The target is a DUF7448 domain-containing protein.

Target sequence: MRIKEINDYYILFDNGGILTYSHEQDCCENNYADFKAIDDIAKACEFNEFLIFEEVAGSGFRFGNVGKMVFVPCYSEQNGYYSSMIEIIYNGERVTWVECELIEYD

Starting minibinder sequence: RMSPARRLRRMAPFVQRVLRFVAEQDEDFARIVREAENPEAIVALVRDPRYDRLLRAYARREGLSEDKVEDIRQLFRFYVRLYEEDQAERRAAQ

All structures here are predicted, and the binding outcomes are computed from them rather than measured.

## Design 1: M2S

Consider M2S in the binder's N-terminal loop. Relative to the starting design, predicted affinity is sharply lowered. M2 rests against the target's Y32, D34 and Y75, whereas the serine variant has no reliable placement. Serine is probably too small and polar to cover this largely aromatic patch.

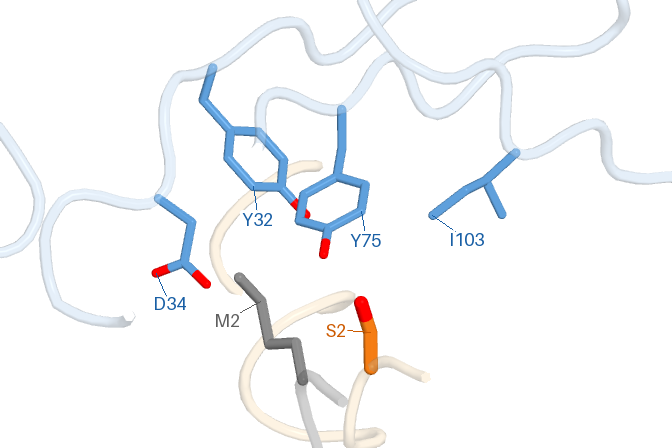
M2S overlaid on the earlier pose, with the old side chain gray, the new one orange and target residues Y32, D34, Y75 and I103 blue. Dashes in these pictures mark polar contacts in a single prediction; some don't hold up in repeat predictions, and the text doesn't count them.

## Design 2: M2P and F78H

Modelling M2P with F78H gives improved binding. P2 retains contact with target Y75, and the binder's neighbouring R1 now lies against that ring too. In helix 5, H78 preserves the packing against target Y105 and adds a hydrogen bond to target E77, which phenylalanine cannot offer. Either substitution could be responsible, and both enter the current lead.

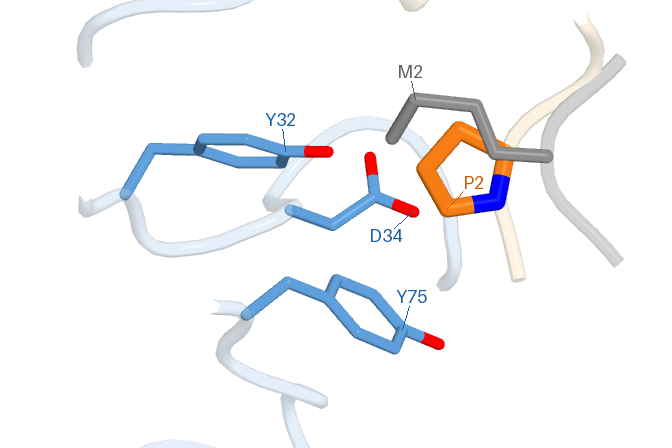
M2P beside target Y32, D34 and Y75.

## Design 3: R10L and L75W

The binding prediction for R10L with L75W is a large loss. R10, in helix 1, forms a salt bridge with target D8, hydrogen bonds to its backbone and to target Y21, and leans on target Y32. Leucine cannot supply those polar interactions, while tryptophan adds bulk where L75 only grazes target C28 and Y105. No dependable complex emerges.

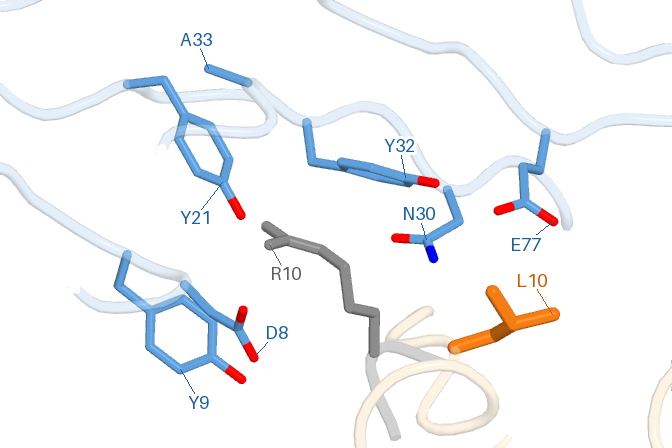
R10L overlaid on the earlier pose, near target D8, Y21 and Y32.

## Design 4: F14S

With F14S, predicted affinity falls far below that of the current lead. F14, in helix 1, covers target Q25, C27 and C28. The variant docks differently, with S14 hydrogen bonding to target E101. The ring may help maintain the original orientation, and the new polar contacts do not appear to compensate.

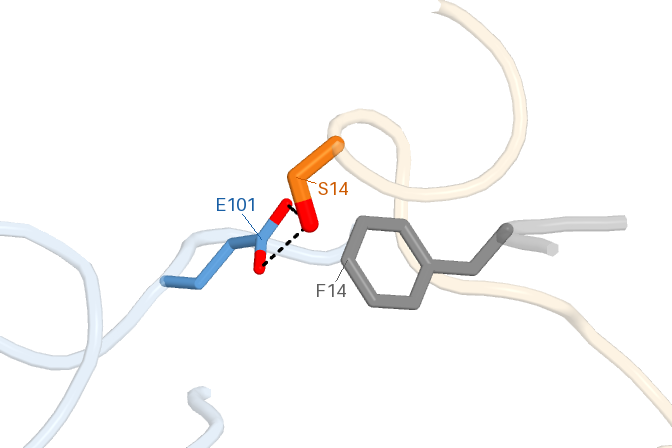
F14S near target E101, with the old binder overlaid on the new pose.

## Design 5: Q74A and L75W

For Q74A with L75W, modelled binding is severely impaired. Q74, in helix 5, hydrogen bonds to target N79 and lies against target Y105. Alanine cannot make that bond, and the variant's position is uncertain. Since L75W also appears in design 3, crowding by tryptophan could contribute to both losses.

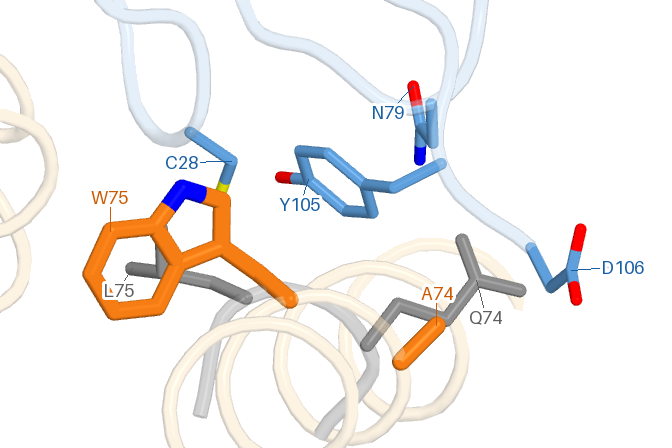
Q74A and L75W overlaid on the earlier pose, near target C28, N79 and Y105.

## Design 6: R10W and M11Q

The computed result for R10W with M11Q is a large loss of binding. Tryptophan lacks the charge that R10 presents to target D8, and glutamine replaces a methionine that only brushes target N30 and E77. Disruption of the arginine's network is a plausible cause, although there is no trustworthy pose and neither substitution is tested alone.

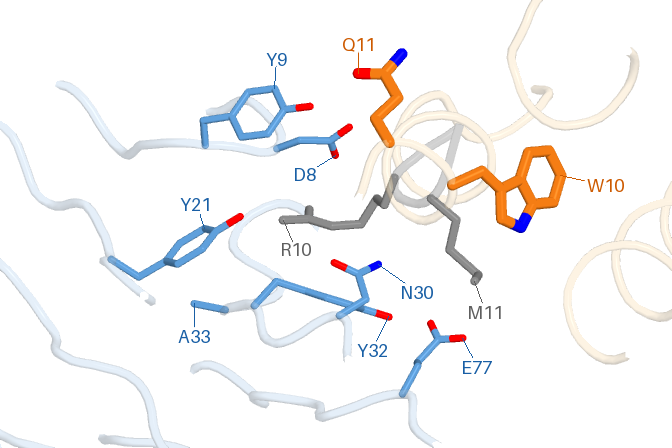
R10W and M11Q overlaid on the earlier pose, near target D8, Y21, N30 and E77.

## Design 7: R9A and D71L

Consider R9A with D71L: expected affinity is greatly lowered. In helix 1, A9 gives up a salt bridge to target D8. In helix 5, D71 hydrogen bonds to target N79 and Y82, while leucine merely rests against target N79 and Y81. Binder K68 also leaves target C27. Nonpolar contact seems a poor exchange for these polar interactions.

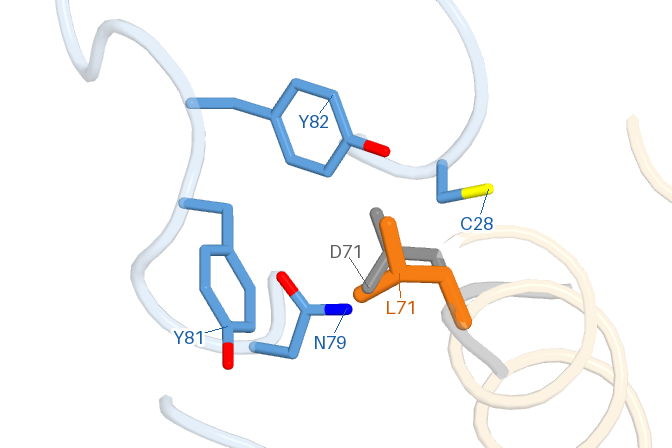
D71L among target C28, N79, Y81 and Y82.

## Design 8: R1M

Modelling R1M gives much weaker binding. R1 contacts target Y75 and I103 and forms a salt bridge with target E101. Methionine offers a long nonpolar chain, yet the variant cannot be placed reliably, suggesting that the side chain's positive charge matters.

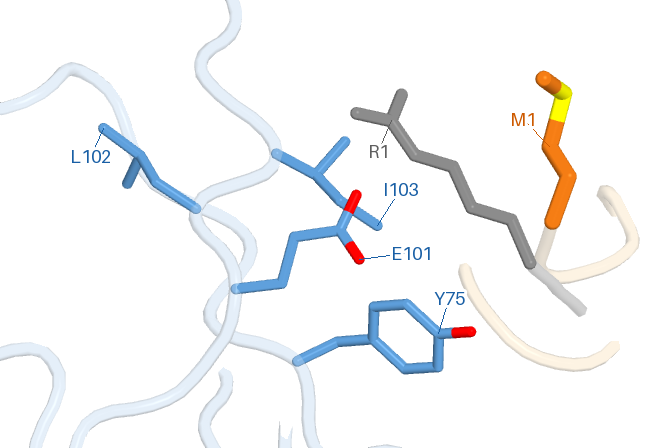
R1M overlaid on the earlier pose, near target Y75, E101 and I103.

## Design 9: R81G

The binding prediction for R81G is a steep loss. R81 pairs with target D106, and the glycine variant has no convincing docking arrangement. Besides removing the charge, glycine makes the backbone more flexible and may destabilize helix 5.

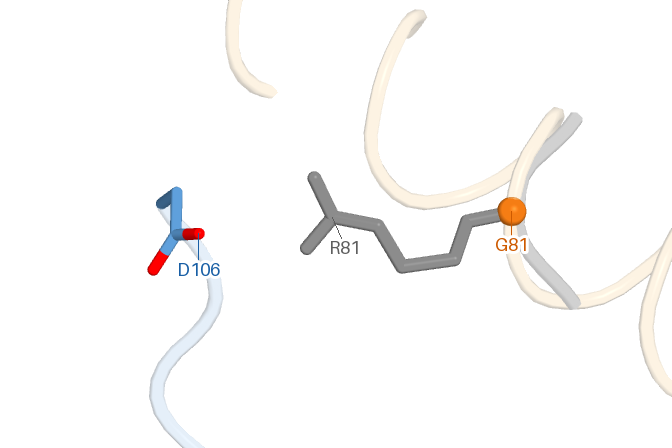
R81G overlaid on the earlier pose, near target D106.

## Design 10: P2M and H78L

With P2M and H78L, predicted affinity is lower than in the current lead. M2 regains target Y32 and D34, but binder R1 loses its packing against target Y75 and I103. L78 still meets target Y105 but cannot hydrogen bond to target E77. Either change could outweigh the contacts gained.

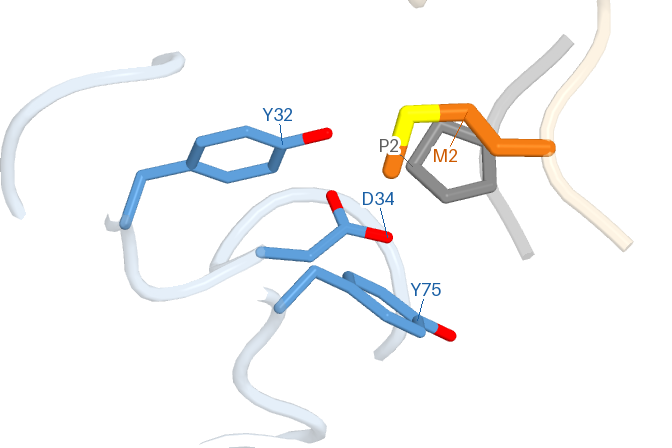
P2M beside target Y32, D34 and Y75.

## Design 11: L75F

For L75F, modelled binding improves. Leucine scarcely reaches target C28, whereas the larger phenylalanine settles against it, apparently filling spare room. Binder I72 also meets C28, and binder R10 gains a backbone hydrogen bond with target N30. Binder F14 loosens from target Q25, C27 and C28, so those contacts alone probably do not explain design 4. L75F joins the current lead.

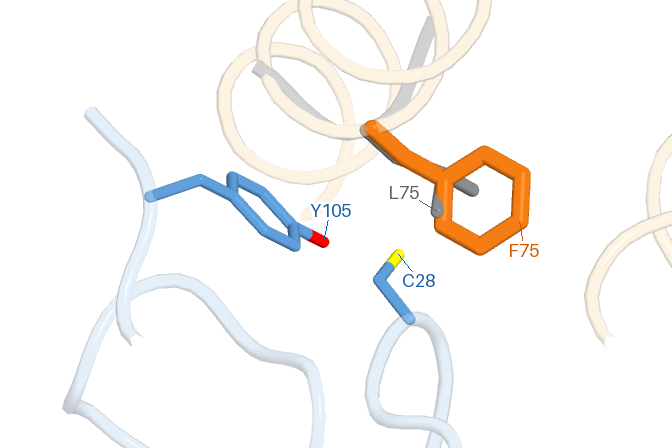
L75F beside target C28 and Y105.

## Design 12: R9G

The computed result for R9G is a large loss of binding. The side chain that pairs with target D8 is gone, and the binder's placement becomes uncertain. Because the alanine variant in design 7 still docks, glycine may additionally weaken helix 1.

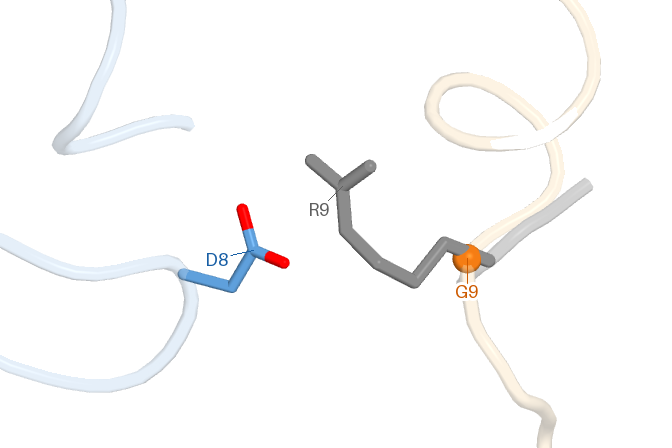
R9G overlaid on the earlier pose, near target D8.

## Design 13: H78F

Consider the reversion H78F: predicted affinity is lowered. Both rings contact target Y105, and phenylalanine also presses against target E77, while binder R10 loses its backbone bond with target N30. This isolates a preference for histidine. A polar ring may better suit the nearby acid, but H78 shows no hydrogen bond to E77 in the current lead, so the explanation is incomplete.

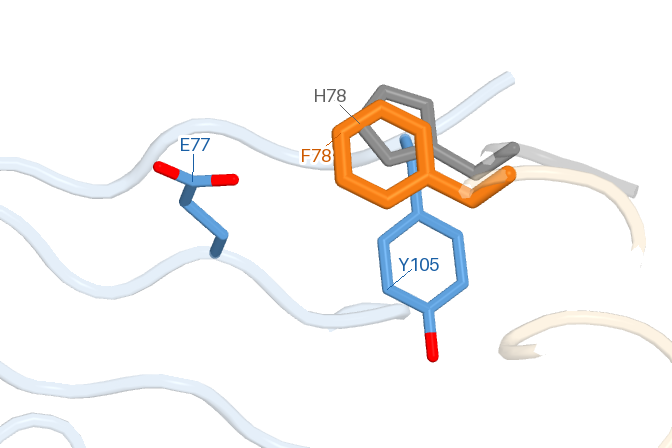
H78F beside target E77 and Y105.

## Design 14: R7F and L82Y

Modelling R7F with L82Y gives severely impaired binding. R7, in helix 1, forms a salt bridge with target E77 and touches target I103, while binder L82 only skims E77. The variant finds no reliable pose. Losing the charge pair is a likely cost, though the tyrosine's bulk may also contribute.

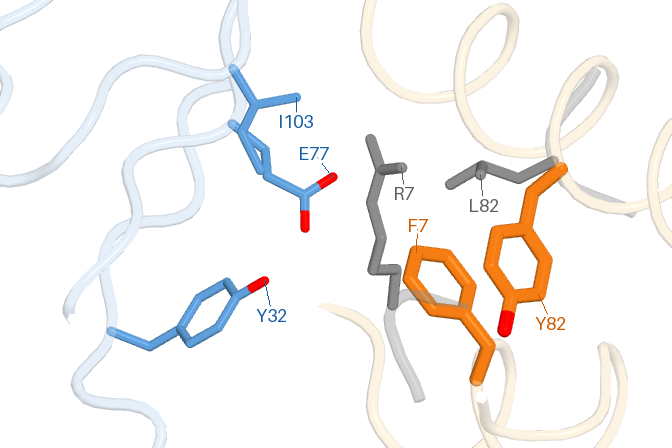
R7F and L82Y overlaid on the earlier pose, near target Y32, E77 and I103.

## Design 15: F14W and Q74D

The binding prediction for F14W with Q74D is a major loss. F14 now sits only loosely against the target, while Q74 still engages target N79 and Y105. Aspartate is shorter and brings negative charge toward an acidic protein, and tryptophan may be too large. Without a credible pose, the cause stays open.

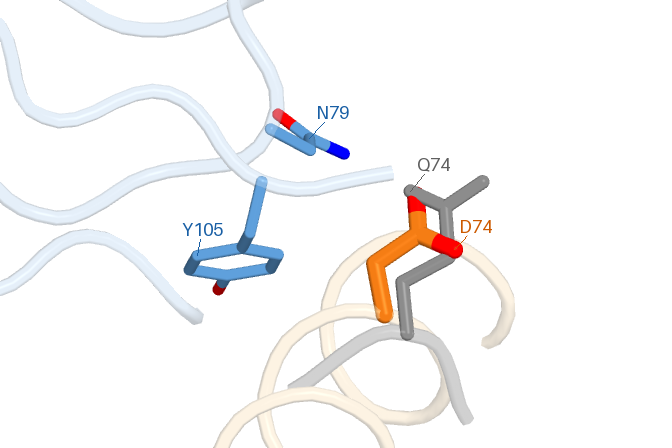
Q74D overlaid on the earlier pose, near target N79 and Y105.

## Design 16: P2H and R81H

With P2H and R81H, expected affinity is lowered. H2 adds a hydrogen bond to target Y32, but binder R1 loses its packing against target Y75 and I103, as in design 10. Proline may therefore help position R1. H81 makes no consistent contact, although R81 itself hardly reaches target D106 in the current lead.

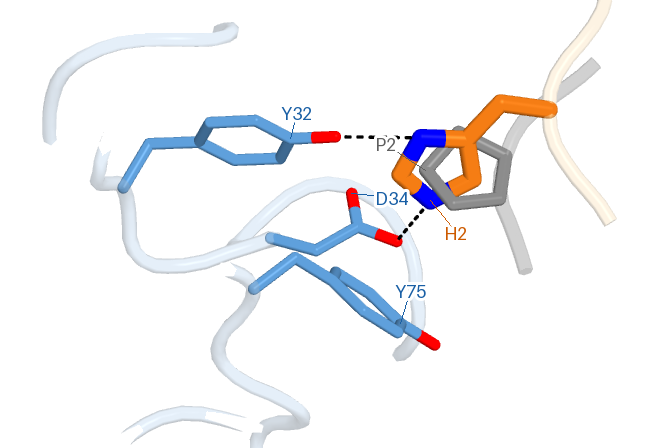
P2H beside target Y32, D34 and Y75.

## Design 17: D71H

For D71H, modelled binding improves. Histidine keeps the hydrogen bonds to target N79 and Y82 and extends the packing from target C28 and Y82 to N79 and Y81, although binder I72 loses C28. Unlike leucine, it adds surface while preserving polar bonds, and shedding a negative charge may also help. D71H enters the current lead.

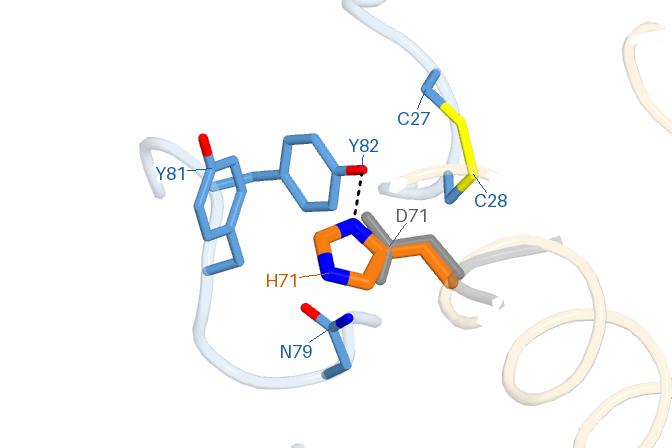
D71H among target C28, N79, Y81 and Y82.

## Design 18: Q74W

The computed result for Q74W is a large loss of binding. Tryptophan lies against target N79 and Y105 but lacks glutamine's hydrogen bond to N79. Binder R77 also loses its bond to the backbone of target D106. Hydrogen bonding appears to matter more here than size.

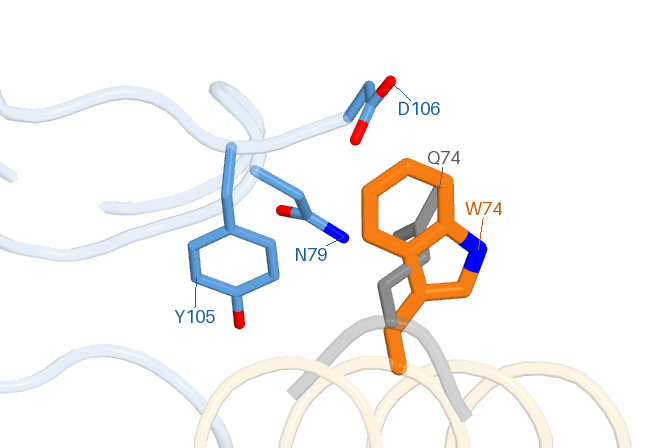
Q74W beside target N79, Y105 and D106.

## Design 19: F75Q and R77I

Consider F75Q with R77I: predicted affinity drops far below that of the current lead. Glutamine removes the ring that covers target C28, and isoleucine cannot reproduce the arginine's hydrogen bond to the backbone of target D106. The complex is poorly defined, and either substitution could be the cause.

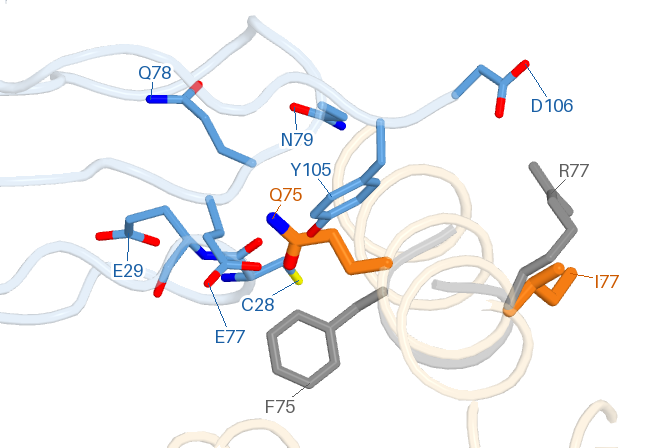
F75Q and R77I overlaid on the earlier pose, near target C28, Y105 and D106.

## The final design

Design 17 is the best overall. It carries M2P, D71H, L75F and F78H, and is predicted to bind far better than the starting design.

Final sequence: RPSPARRLRRMAPFVQRVLRFVAEQDEDFARIVREAENPEAIVALVRDPRYDRLLRAYARREGLSEDKVEHIRQFFRHYVRLYEEDQAERRAAQ

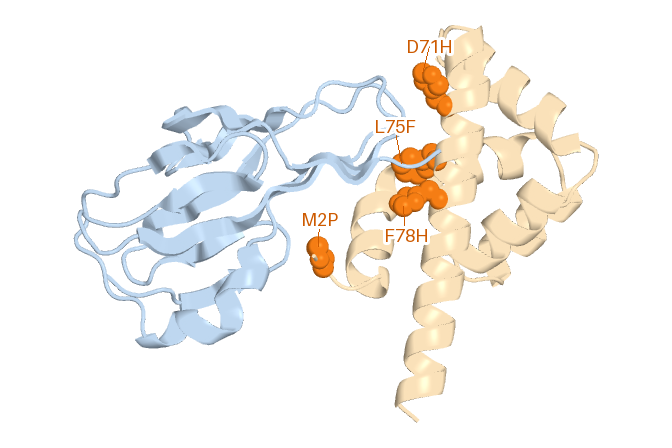
The final complex, with the target pale blue, the binder pale orange and side chains that differ from the start shown as orange spheres.

## What the predictions favor

At the binder's N-terminus and along helix 1, the predictions favor arginines facing the target's acids: R1 with E101, R7 with E77, and R9 and R10 with D8. Single substitutions support R1 and R9, while the evidence for R7 and R10 comes from pairs. Binder R6 bridges to target D8 and D34 but is never varied. Proline appears to suit position 2, beside target Y75, and phenylalanine position 14, near target C27.

In helix 5, they favor side chains that both pack and hydrogen bond: H71 at target N79 and Y82, Q74 at target N79 and Y105, and H78 between target E77 and Y105. Binder F75 supplies a nonpolar ring against target C28, while binder R77 and R81 reach target D106.

They disfavor removing the interface arginines, putting glycine in the helices, shrinking positions 2 or 14 to serine, and trading hydrogen bonds for bulk. Every design that introduces tryptophan fares much worse, although only Q74W tests it alone.